# Minibinder substitutions against a probable inosine/xanthosine triphosphatase

The target was a probable inosine/xanthosine triphosphatase from the TACK group.

Target sequence: MLVAVASKNPVKVEAAELVFSSAFGDVSIRSSGAPPGLAPQPMSLDDTVRGAVARAAWACDEISDAAYCVGLESGIMKIDEVWYAITVAVVRARDGRSSMGLGPAYPLPRRIAEIILSEGLELEEAMDRLYSTRNLGEREGAVGIFSRGMSSRLELCAQAVKMALLPFMSPDDYS

Starting binder sequence: SALADLDGGLMTEEEYDEEYGELRQELRRLRKLAKEAAANGDEEEAERLQAEMEEVRQEIRQYQ

In silico complex, binder last:
Amino acid sequence: MLVAVASKNPVKVEAAELVFSSAFGDVSIRSSGAPPGLAPQPMSLDDTVRGAVARAAWACDEISDAAYCVGLESGIMKIDEVWYAITVAVVRARDGRSSMGLGPAYPLPRRIAEIILSEGLELEEAMDRLYSTRNLGEREGAVGIFSRGMSSRLELCAQAVKMALLPFMSPDDYS
Amino acid sequence: SALADLDGGLMTEEEYDEEYGELRQELRRLRKLAKEAAANGDEEEAERLQAEMEEVRQEIRQYQ
């Protein structure tokens, strides 16, 4: 089966491939790239969800023979007085059914959140500034640094895709 | 070349790292210049640089 992903990011492509292969077996992946005019880093859960929805729709429009289309979007959100990072997955089937999965959210260090908000930076830019590390490993991501390797961006993206697939794996339970 | 032969628009990791890295480097350069323009009170230059940064951020979205 063919699965379309709305990103050139190899980590998002790999996350979709791992999850869909585990669920359905033989899978081919194509990338549509992202839709034009996406807002910068989403600053709320709702905006992150909107970005993931727009990406999934774009993948289905650009790759018309895909059986499933995946939109993965990462953003930040405030819960109480703490900022969190989260990745959202939307999976859209060719027949128009869609589902959303929330990846694990993690708290940002206060200093990282302050830099993002005061200077209008994205998370990766704030990490570059404070950690002086060139090109955070895409698989590891900021969470890889904060967790000392206990978690990774790949793992968080894959979890979001898994959660989005539940209605397609158990359609009778979600009908 | 090699990308033209890949099924479905996929990039090699090397090509992704190079292209995305160049865009992030350009964004860092523009941000530094915009900060300097603002510190010097050159509001027109700061606005121009912010607009260029927005264009680069739109390109970056293709890699995110």
């Amino acid at each position: 089966m063919l699965v379309a992903v709305a990103s050139k990011n190899p980590v998002k492509v790999e996350a979709a491939e791992l999850v869909f292969s585990s669920a359905f077996g033989d899978v081919s992946i194509r990338s549509s790239g992202a839709p034009p005019g996406l807002a910068p880093q989403p600053m709320s859960l709702d905006d992150t969800v909107r970005g993931a929805v727009a990406r999934a729709a774009w993948a289905c429009d650009e790759i018309s023979d895909a059986a499933y289309c995946v939109g993965l979007e990462s953003g930040i959100m405030k819960i109480d007085e703490v900022w969190y990072a989260i990745t959202v997955a939307v999976v859209r089937a060719r027949d128009g059914r869609s589902s959303m999965g929330l990846g694990p959210a993690y708290p940002l260090p206060r200093r990282i959140a302050e830099i993002i908000l005061s200077e209008g930076l994205e998370l990766e830019e704030a990490m570059d500034r404070l950690y002086s590390t060139r090109n955070l490993g895409e698989r590891e991501g900021a969470v890889g640094i904060f967790s000392r390797g206990m978690s990774s961006r790949l793992e968080l993206c894959a979890q979001a895709v898994k959660m989005a697939l539940l209605p397609f794996m158990s359609p009778d339970d979600y009908s | 070349s090699a990308l033209a032969d890949l099924d479905g628009g996929l990039m090699t990791e090397e090509e992704y790292d190079e292209e995305y890295g160049e865009l992030r480097q350009e964004l860092r350069r523009l941000r530094k210049l915009a900060k300097e323009a603002a510190a010097n009170g050159d509001e027109e230059e700061a606005e121009r640089l912010q607009a260029e940064m927005e264009e680069v951020r739109q390109e970056i979205r293709q890699y995110q």

Every structure and binding outcome here was predicted by computation, not measured.

## Arg28 to Asn and Arg61 to Leu

When Arg28 to Asn and Arg61 to Leu were introduced, the predicted verdict for binding was essentially no change. The binder gave up salt bridges to target Asp128 and Glu73, while Leu61 still rested against target Leu38 and Pro40. Both arginines had also sat near positive target residues, so relieved repulsion may have offset the losses. The starting design remained the incumbent.

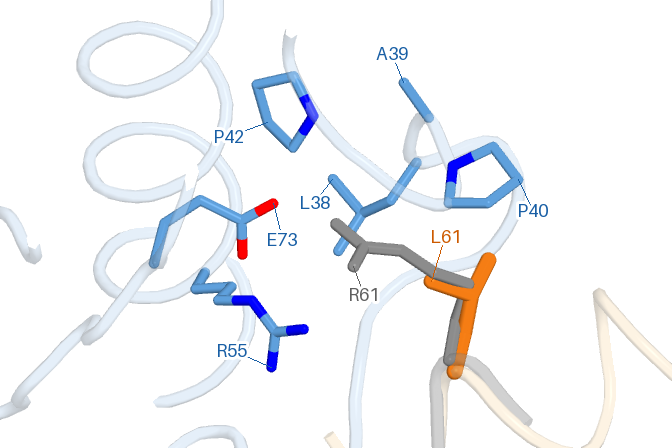
Binder Arg61 to Leu, with the old side chain gray, the new one orange, and target residues including Leu38, Pro40 and Glu73 blue. Throughout, dashed lines are the polar contacts of just the one model drawn; the discussion ignores those that don't recur across predictions.

## Tyr16 to Arg and Tyr63 to His

For the mutant carrying Tyr16 to Arg and Tyr63 to His, predicted association was strongly disfavored relative to the incumbent. Both tyrosines had lain against target Lys8, and Tyr16 also covered target Asn9, Pro10 and Glu138. The mutant could not be placed reliably, leaving its contacts unknown.

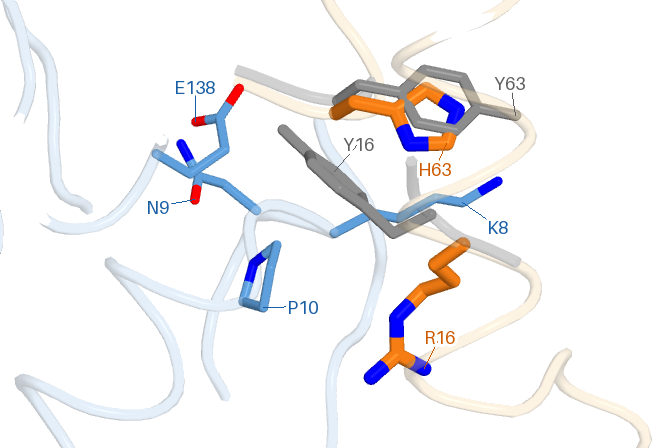
Binder Tyr16 to Arg and Tyr63 to His, with target Lys8, Asn9, Pro10 and Glu138.

## Glu13 to Met and Tyr16 to Trp

Glu13 to Met with Tyr16 to Trp was expected to improve binding. In the binder's second helix, Met13 reached target Pro10, whereas glutamate had made no lasting contact. Trp16 kept target Asn9 and Pro10 and exchanged Glu138 for Gly137. More nonpolar surface around the proline plausibly helped, and both substitutions were carried forward.

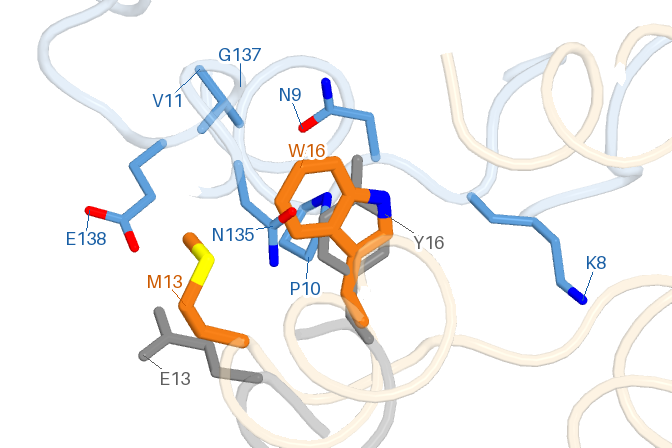
Binder Glu13 to Met and Tyr16 to Trp, with target Asn9, Pro10, Gly137 and Glu138.

## Gln58 to Thr and Arg61 to Asp

With Gln58 to Thr and Arg61 to Asp, the binder was predicted to bind far less avidly. Its third helix lost hydrogen bonds to the target backbone from Gly37 to Ala39, and the salt bridge to target Glu73. Binder Gln62 and Tyr63 also lost contacts with target Lys8, suggesting that the helix end had loosened.

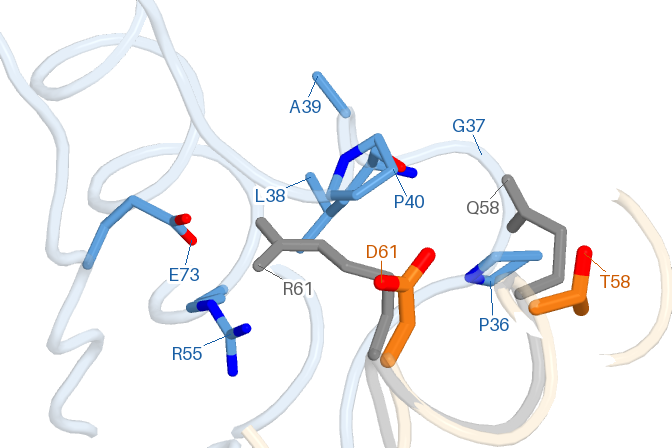
Binder Gln58 to Thr and Arg61 to Asp, with target Gly37, Leu38, Ala39 and Glu73.

## Asp17 to Glu and Gln25 to Arg

With Asp17 to Glu and Gln25 to Arg applied, modelled binding was maintained. Binder position 17 lost both a backbone hydrogen bond to target Asn135 and its proximity to the like-charged target Glu138, effects that may have cancelled. Position 25 engaged the target in neither form.

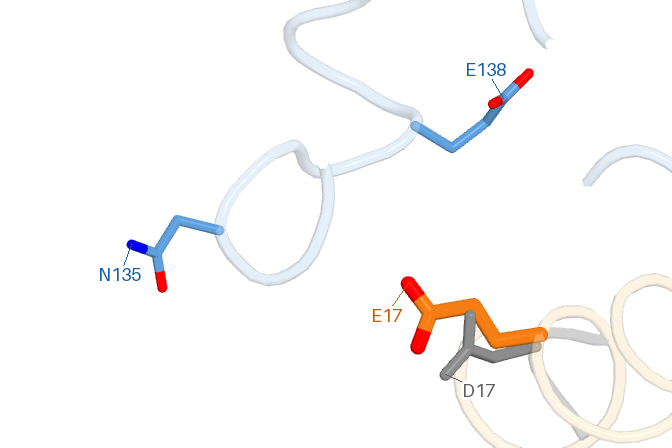
Binder Asp17 to Glu, with target Asn135 and Glu138.

## Leu6 to Ile and Arg24 to Asp

Taken as a pair, Leu6 to Ile and Arg24 to Asp appeared to disfavor predicted binding. Binder Arg24 had formed salt bridges with target Glu124 and Asp128, whereas aspartate put a negative charge beside the latter. Position 6 made no lasting contact either way, so the charge reversal was the likelier cause.

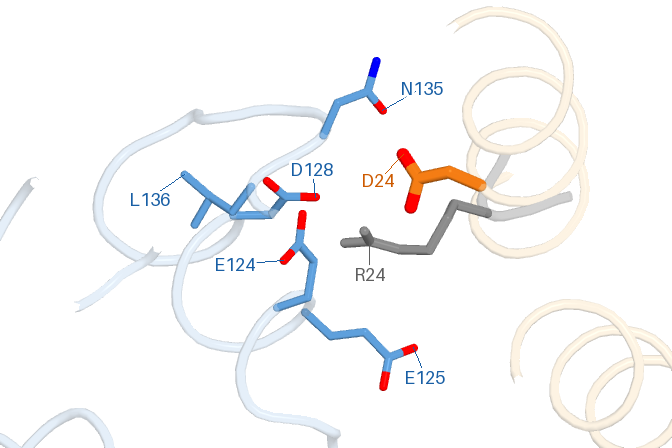
Binder Arg24 to Asp, with target Glu124, Glu125 and Asp128.

## Ala2 to Ser and Met11 to Glu

When Ala2 to Ser and Met11 to Glu were introduced, the computed verdict was severe impairment. Binder Met11 had leaned on target Lys8, but glutamate did not engage it despite the opposite charge. The same loop lost its hold on target Ser31 and Val13. Position 2 stayed out of contact, suggesting that methionine had helped seat the loop.

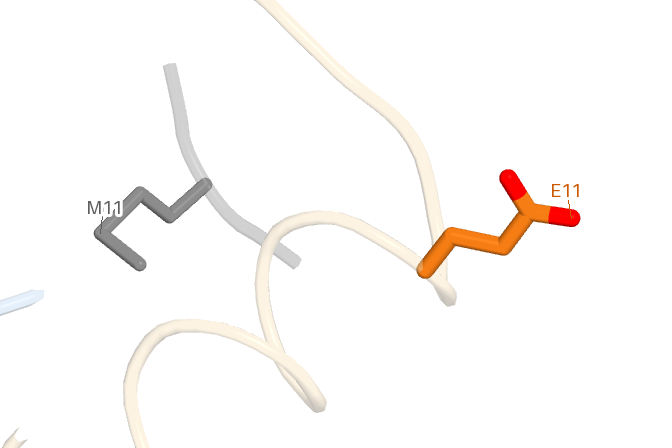
Binder Met11 to Glu, with the old binder overlaid on the new pose and no target residue near enough to draw.

## Gly9 to Ser and Arg28 to Asn

For the mutant carrying Gly9 to Ser and Arg28 to Asn, predicted association was on par with the incumbent. Binder Ser9 gained a hydrogen bond to the backbone of target Ser31 as binder Gly8 lost its own. The salt bridge from position 28 to target Asp128 again seemed dispensable.

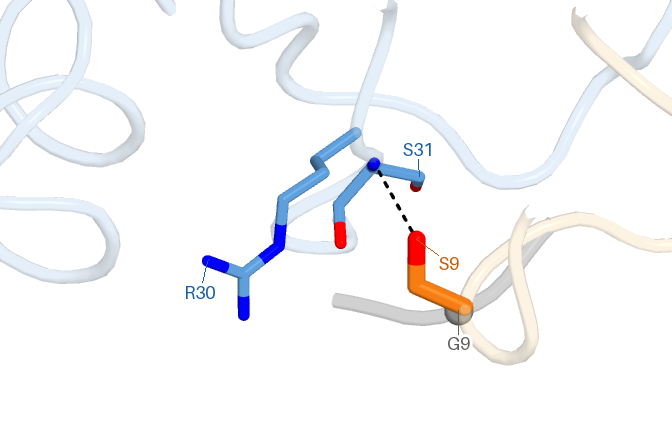
Binder Gly9 to Ser, with target Arg30 and Ser31.

## Asp17 to Arg and Gln62 to Asp

Asp17 to Arg with Gln62 to Asp was expected to strengthen binding. Arg17 only grazed target Asn135 but removed a negative charge near target Glu138. Asp62 kept the hydrogen bonds to the backbones of target Lys8 and Ala34, and shifted its packing from Ala34 to Gly33. The backbone of binder Arg61 also gained a bond to target Arg55. Either reduced repulsion or a better-seated helix end could explain the gain. Both substitutions joined the incumbent.

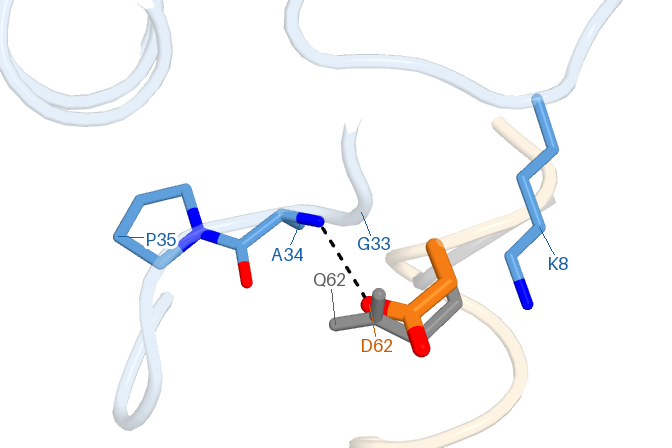
Binder Gln62 to Asp, with target Lys8, Gly33 and Ala34.

## Gly8 to Tyr and Asp62 to Thr

With Gly8 to Tyr and Asp62 to Thr, the modelled binder held the target much less avidly. Tyr8 kept the backbone bond to target Ser31 and added packing against target Arg30. Thr62, however, lost the hydrogen bonds to target Lys8 and Ala34, and binder Arg61 and Gln64 lost backbone bonds too, suggesting a disturbed C-terminal end.

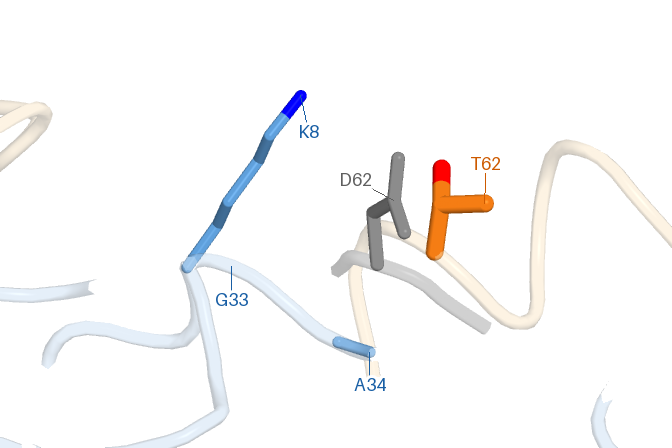
Binder Asp62 to Thr, with target Lys8, Gly33 and Ala34.

## Tyr20 to Phe and Asp62 to Leu

With Tyr20 to Phe and Asp62 to Leu applied, predicted binding was reduced. Lacking the hydroxyl, Phe20 lost the hydrogen bond and packing with target Glu124. Nonpolar Leu62 merely brushed target Lys8 and Ala34 to Pro36. Both substitutions removed polar contacts, so either could have been responsible.

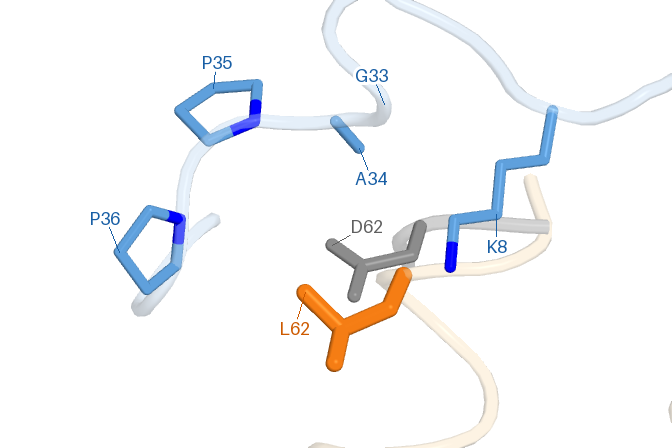
Binder Asp62 to Leu, with target Lys8, Ala34, Pro35 and Pro36.

## Leu27 to Phe and Gln64 to Gly

Taken together, Leu27 to Phe and Gln64 to Gly appeared to disfavor modelled binding strongly. Gly64 kept backbone bonds to target Ser7 and Lys12 but lost the bonds to target Arg55 and Glu122. Phe27 lost leucine's faint contact with target Glu125, and nearby binder Arg31 let go of target Leu121 and Glu125. Either site could have mattered.

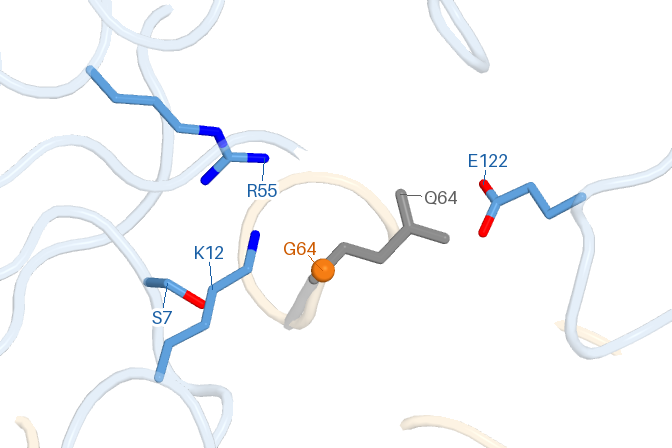
Binder Gln64 to Gly, with target Ser7, Lys12, Arg55 and Glu122.

## Met11 to Ser and Tyr63 to His

When Met11 to Ser and Tyr63 to His were introduced, the predicted verdict was a large impairment. His63 still lay against target Lys8, but the short Ser11 did not, again suggesting a role for methionine. Elsewhere, binder Arg31 left target Leu121, and binder Arg61 lost its bridge to target Glu73.

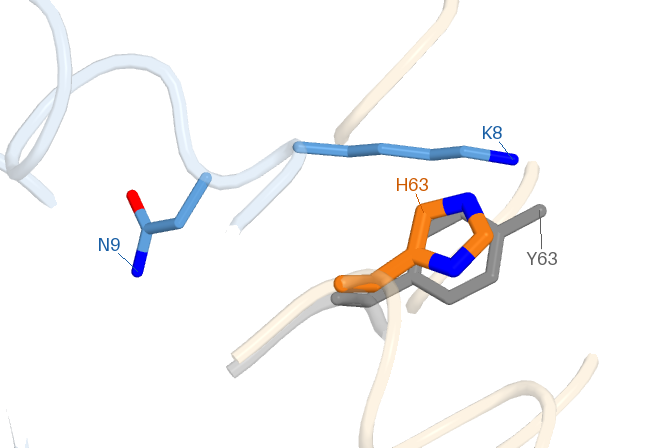
Binder Tyr63 to His, with target Lys8 and Asn9.

## Asp7 to Tyr and Tyr63 to Thr

For the mutant carrying Asp7 to Tyr and Tyr63 to Thr, computed association was heavily disfavored. Position 7 lost only a glancing contact with target Ile29. Thr63 just skimmed target Ser7 to Asn9, where the tyrosine had pressed against Lys8, so the missing ring was the more plausible cause.

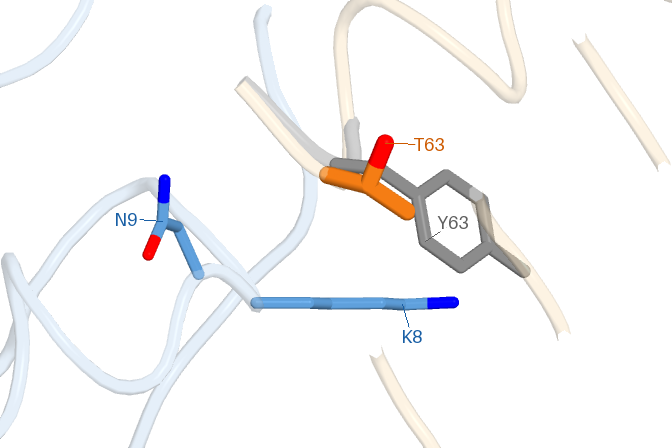
Binder Tyr63 to Thr, with target Lys8 and Asn9.

## Arg31 to Tyr and Arg61 to Trp

Arg31 to Tyr with Arg61 to Trp was expected to weaken binding greatly. Tyr31 traded contacts with target Leu121 and Glu125 for a hydrogen bond to target Glu119. Trp61 spread over target Leu38 to Pro40 but could not pair with target Glu73. The new contacts apparently failed to offset the lost salt bridges or the added bulk.

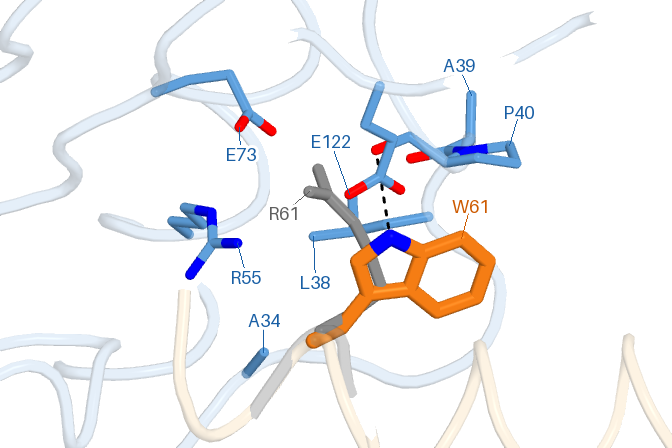
Binder Arg61 to Trp, with target Leu38, Ala39, Pro40 and Glu73.

## Arg61 to Phe and Gln64 to Leu

With Arg61 to Phe and Gln64 to Leu, the binder was predicted to bind far less avidly. Both positions kept the bonds made by their own backbones, and Phe61 covered target Leu38 to Pro40. Side-chain bonds to target Ala39, Glu73 and Glu122 disappeared, suggesting that this charged region suited the nonpolar pair poorly.

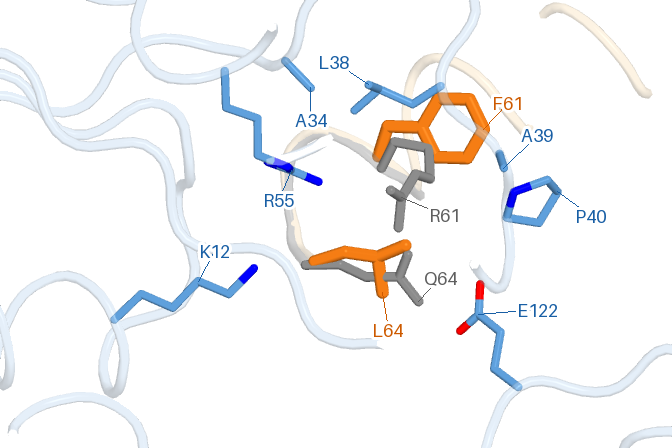
Binder Arg61 to Phe and Gln64 to Leu, with target Lys12, Leu38, Pro40, Arg55 and Glu122.

## Asp7 to Leu and Arg61 to Asp

With Asp7 to Leu and Arg61 to Asp applied, computed binding was about the same. Leu7 found no partner. Asp61 lost the bonds to target Ala39 and Glu73 but kept its contacts with target Leu38 and Arg55. This cast suspicion on Gln58 to Thr in the earlier Asp61 mutant, although the incumbent had since changed.

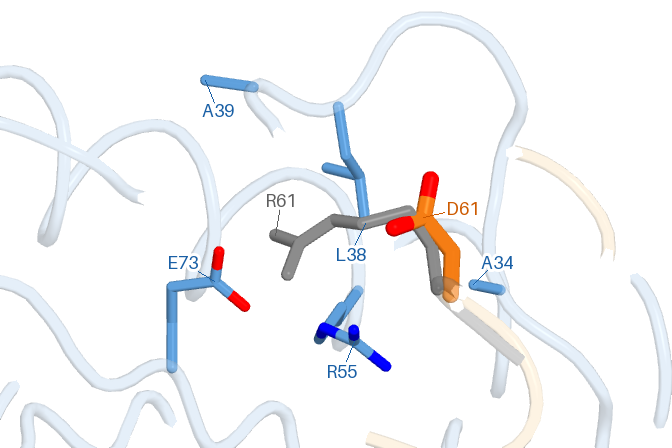
Binder Arg61 to Asp, with target Leu38, Ala39, Arg55 and Glu73.

## Tyr20 to Leu and Arg61 to Glu

Taken jointly, Tyr20 to Leu and Arg61 to Glu appeared to disfavor predicted binding. Leu20 lost target Glu124, and binder Arg24 switched a salt bridge from target Asp128 to Glu122. Glu61 paired with target Arg55 but sat near the target's acidic Glu73 and Glu122. Both that repulsion and the missing tyrosine may have contributed.

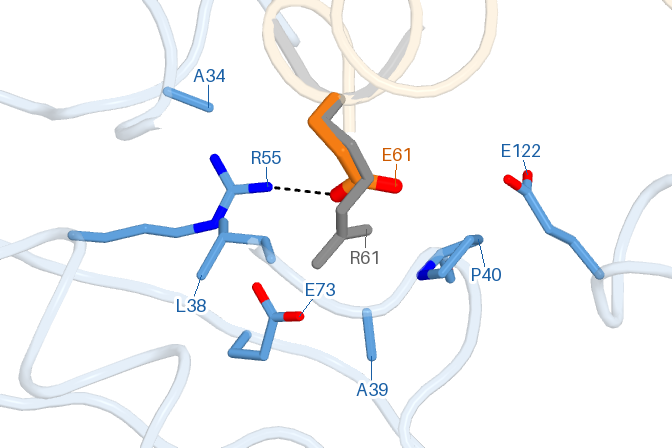
Binder Arg61 to Glu, with target Arg55, Glu73 and Glu122.

## Arg61 to Asn and Asp62 to Glu

When Arg61 to Asn and Asp62 to Glu were introduced, the modelled verdict was impairment. Asn61 bonded to the backbone of target Leu38 but lost its packing there and the bridge to target Glu73. Glu62 preserved aspartate's contacts. Since that bridge had been dispensable before, the contacts did not clearly explain the decline.

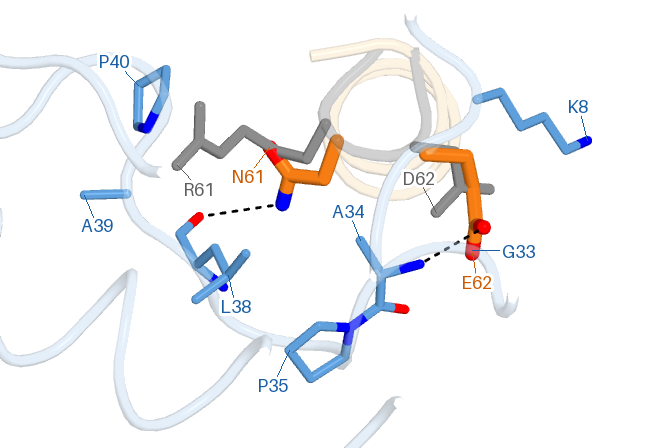
Binder Arg61 to Asn and Asp62 to Glu, with target Lys8, Gly33, Ala34 and Leu38.

## Final design

The best design carried Glu13 to Met, Tyr16 to Trp, Asp17 to Arg and Gln62 to Asp, and was predicted to bind far better than the start, with a confidently modelled interface. No other substitution was retained.

Final sequence: SALADLDGGLMTMEEWREEYGELRQELRRLRKLAKEAAANGDEEEAERLQAEMEEVRQEIRDYQ

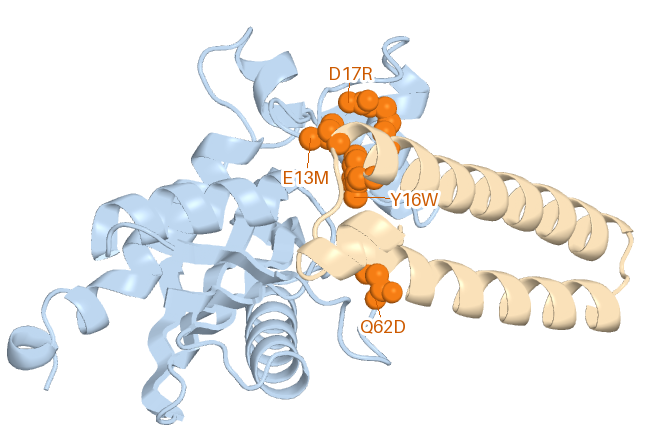
The final complex, with the target pale blue, the binder pale orange and the substituted side chains as orange spheres.

The predictions favored large nonpolar or aromatic side chains around target Lys8 to Pro10, supplied by binder Met11, Met13, Trp16 and Tyr63. Facing the target's acidic Glu124, Glu125 and Asp128, they favored a hydrogen-bonding Tyr20 and positive Arg24 and Arg31. At the binder's C-terminal end, they favored a short, polar Asp62 bonding to the target backbone and Gln64 reaching target Glu122. Binder Arg28 was replaceable, and position 61 tolerated leucine or aspartate in some combinations.

Because substitutions came in pairs, individual preferences remained inferences. On that basis, the predictions argued against an acid at binder position 24, small or acidic residues at 11, replacing the tyrosines at 20 and 63, aromatic bulk at 61, and threonine or leucine at 62, as well as losing the polar side chain at 64.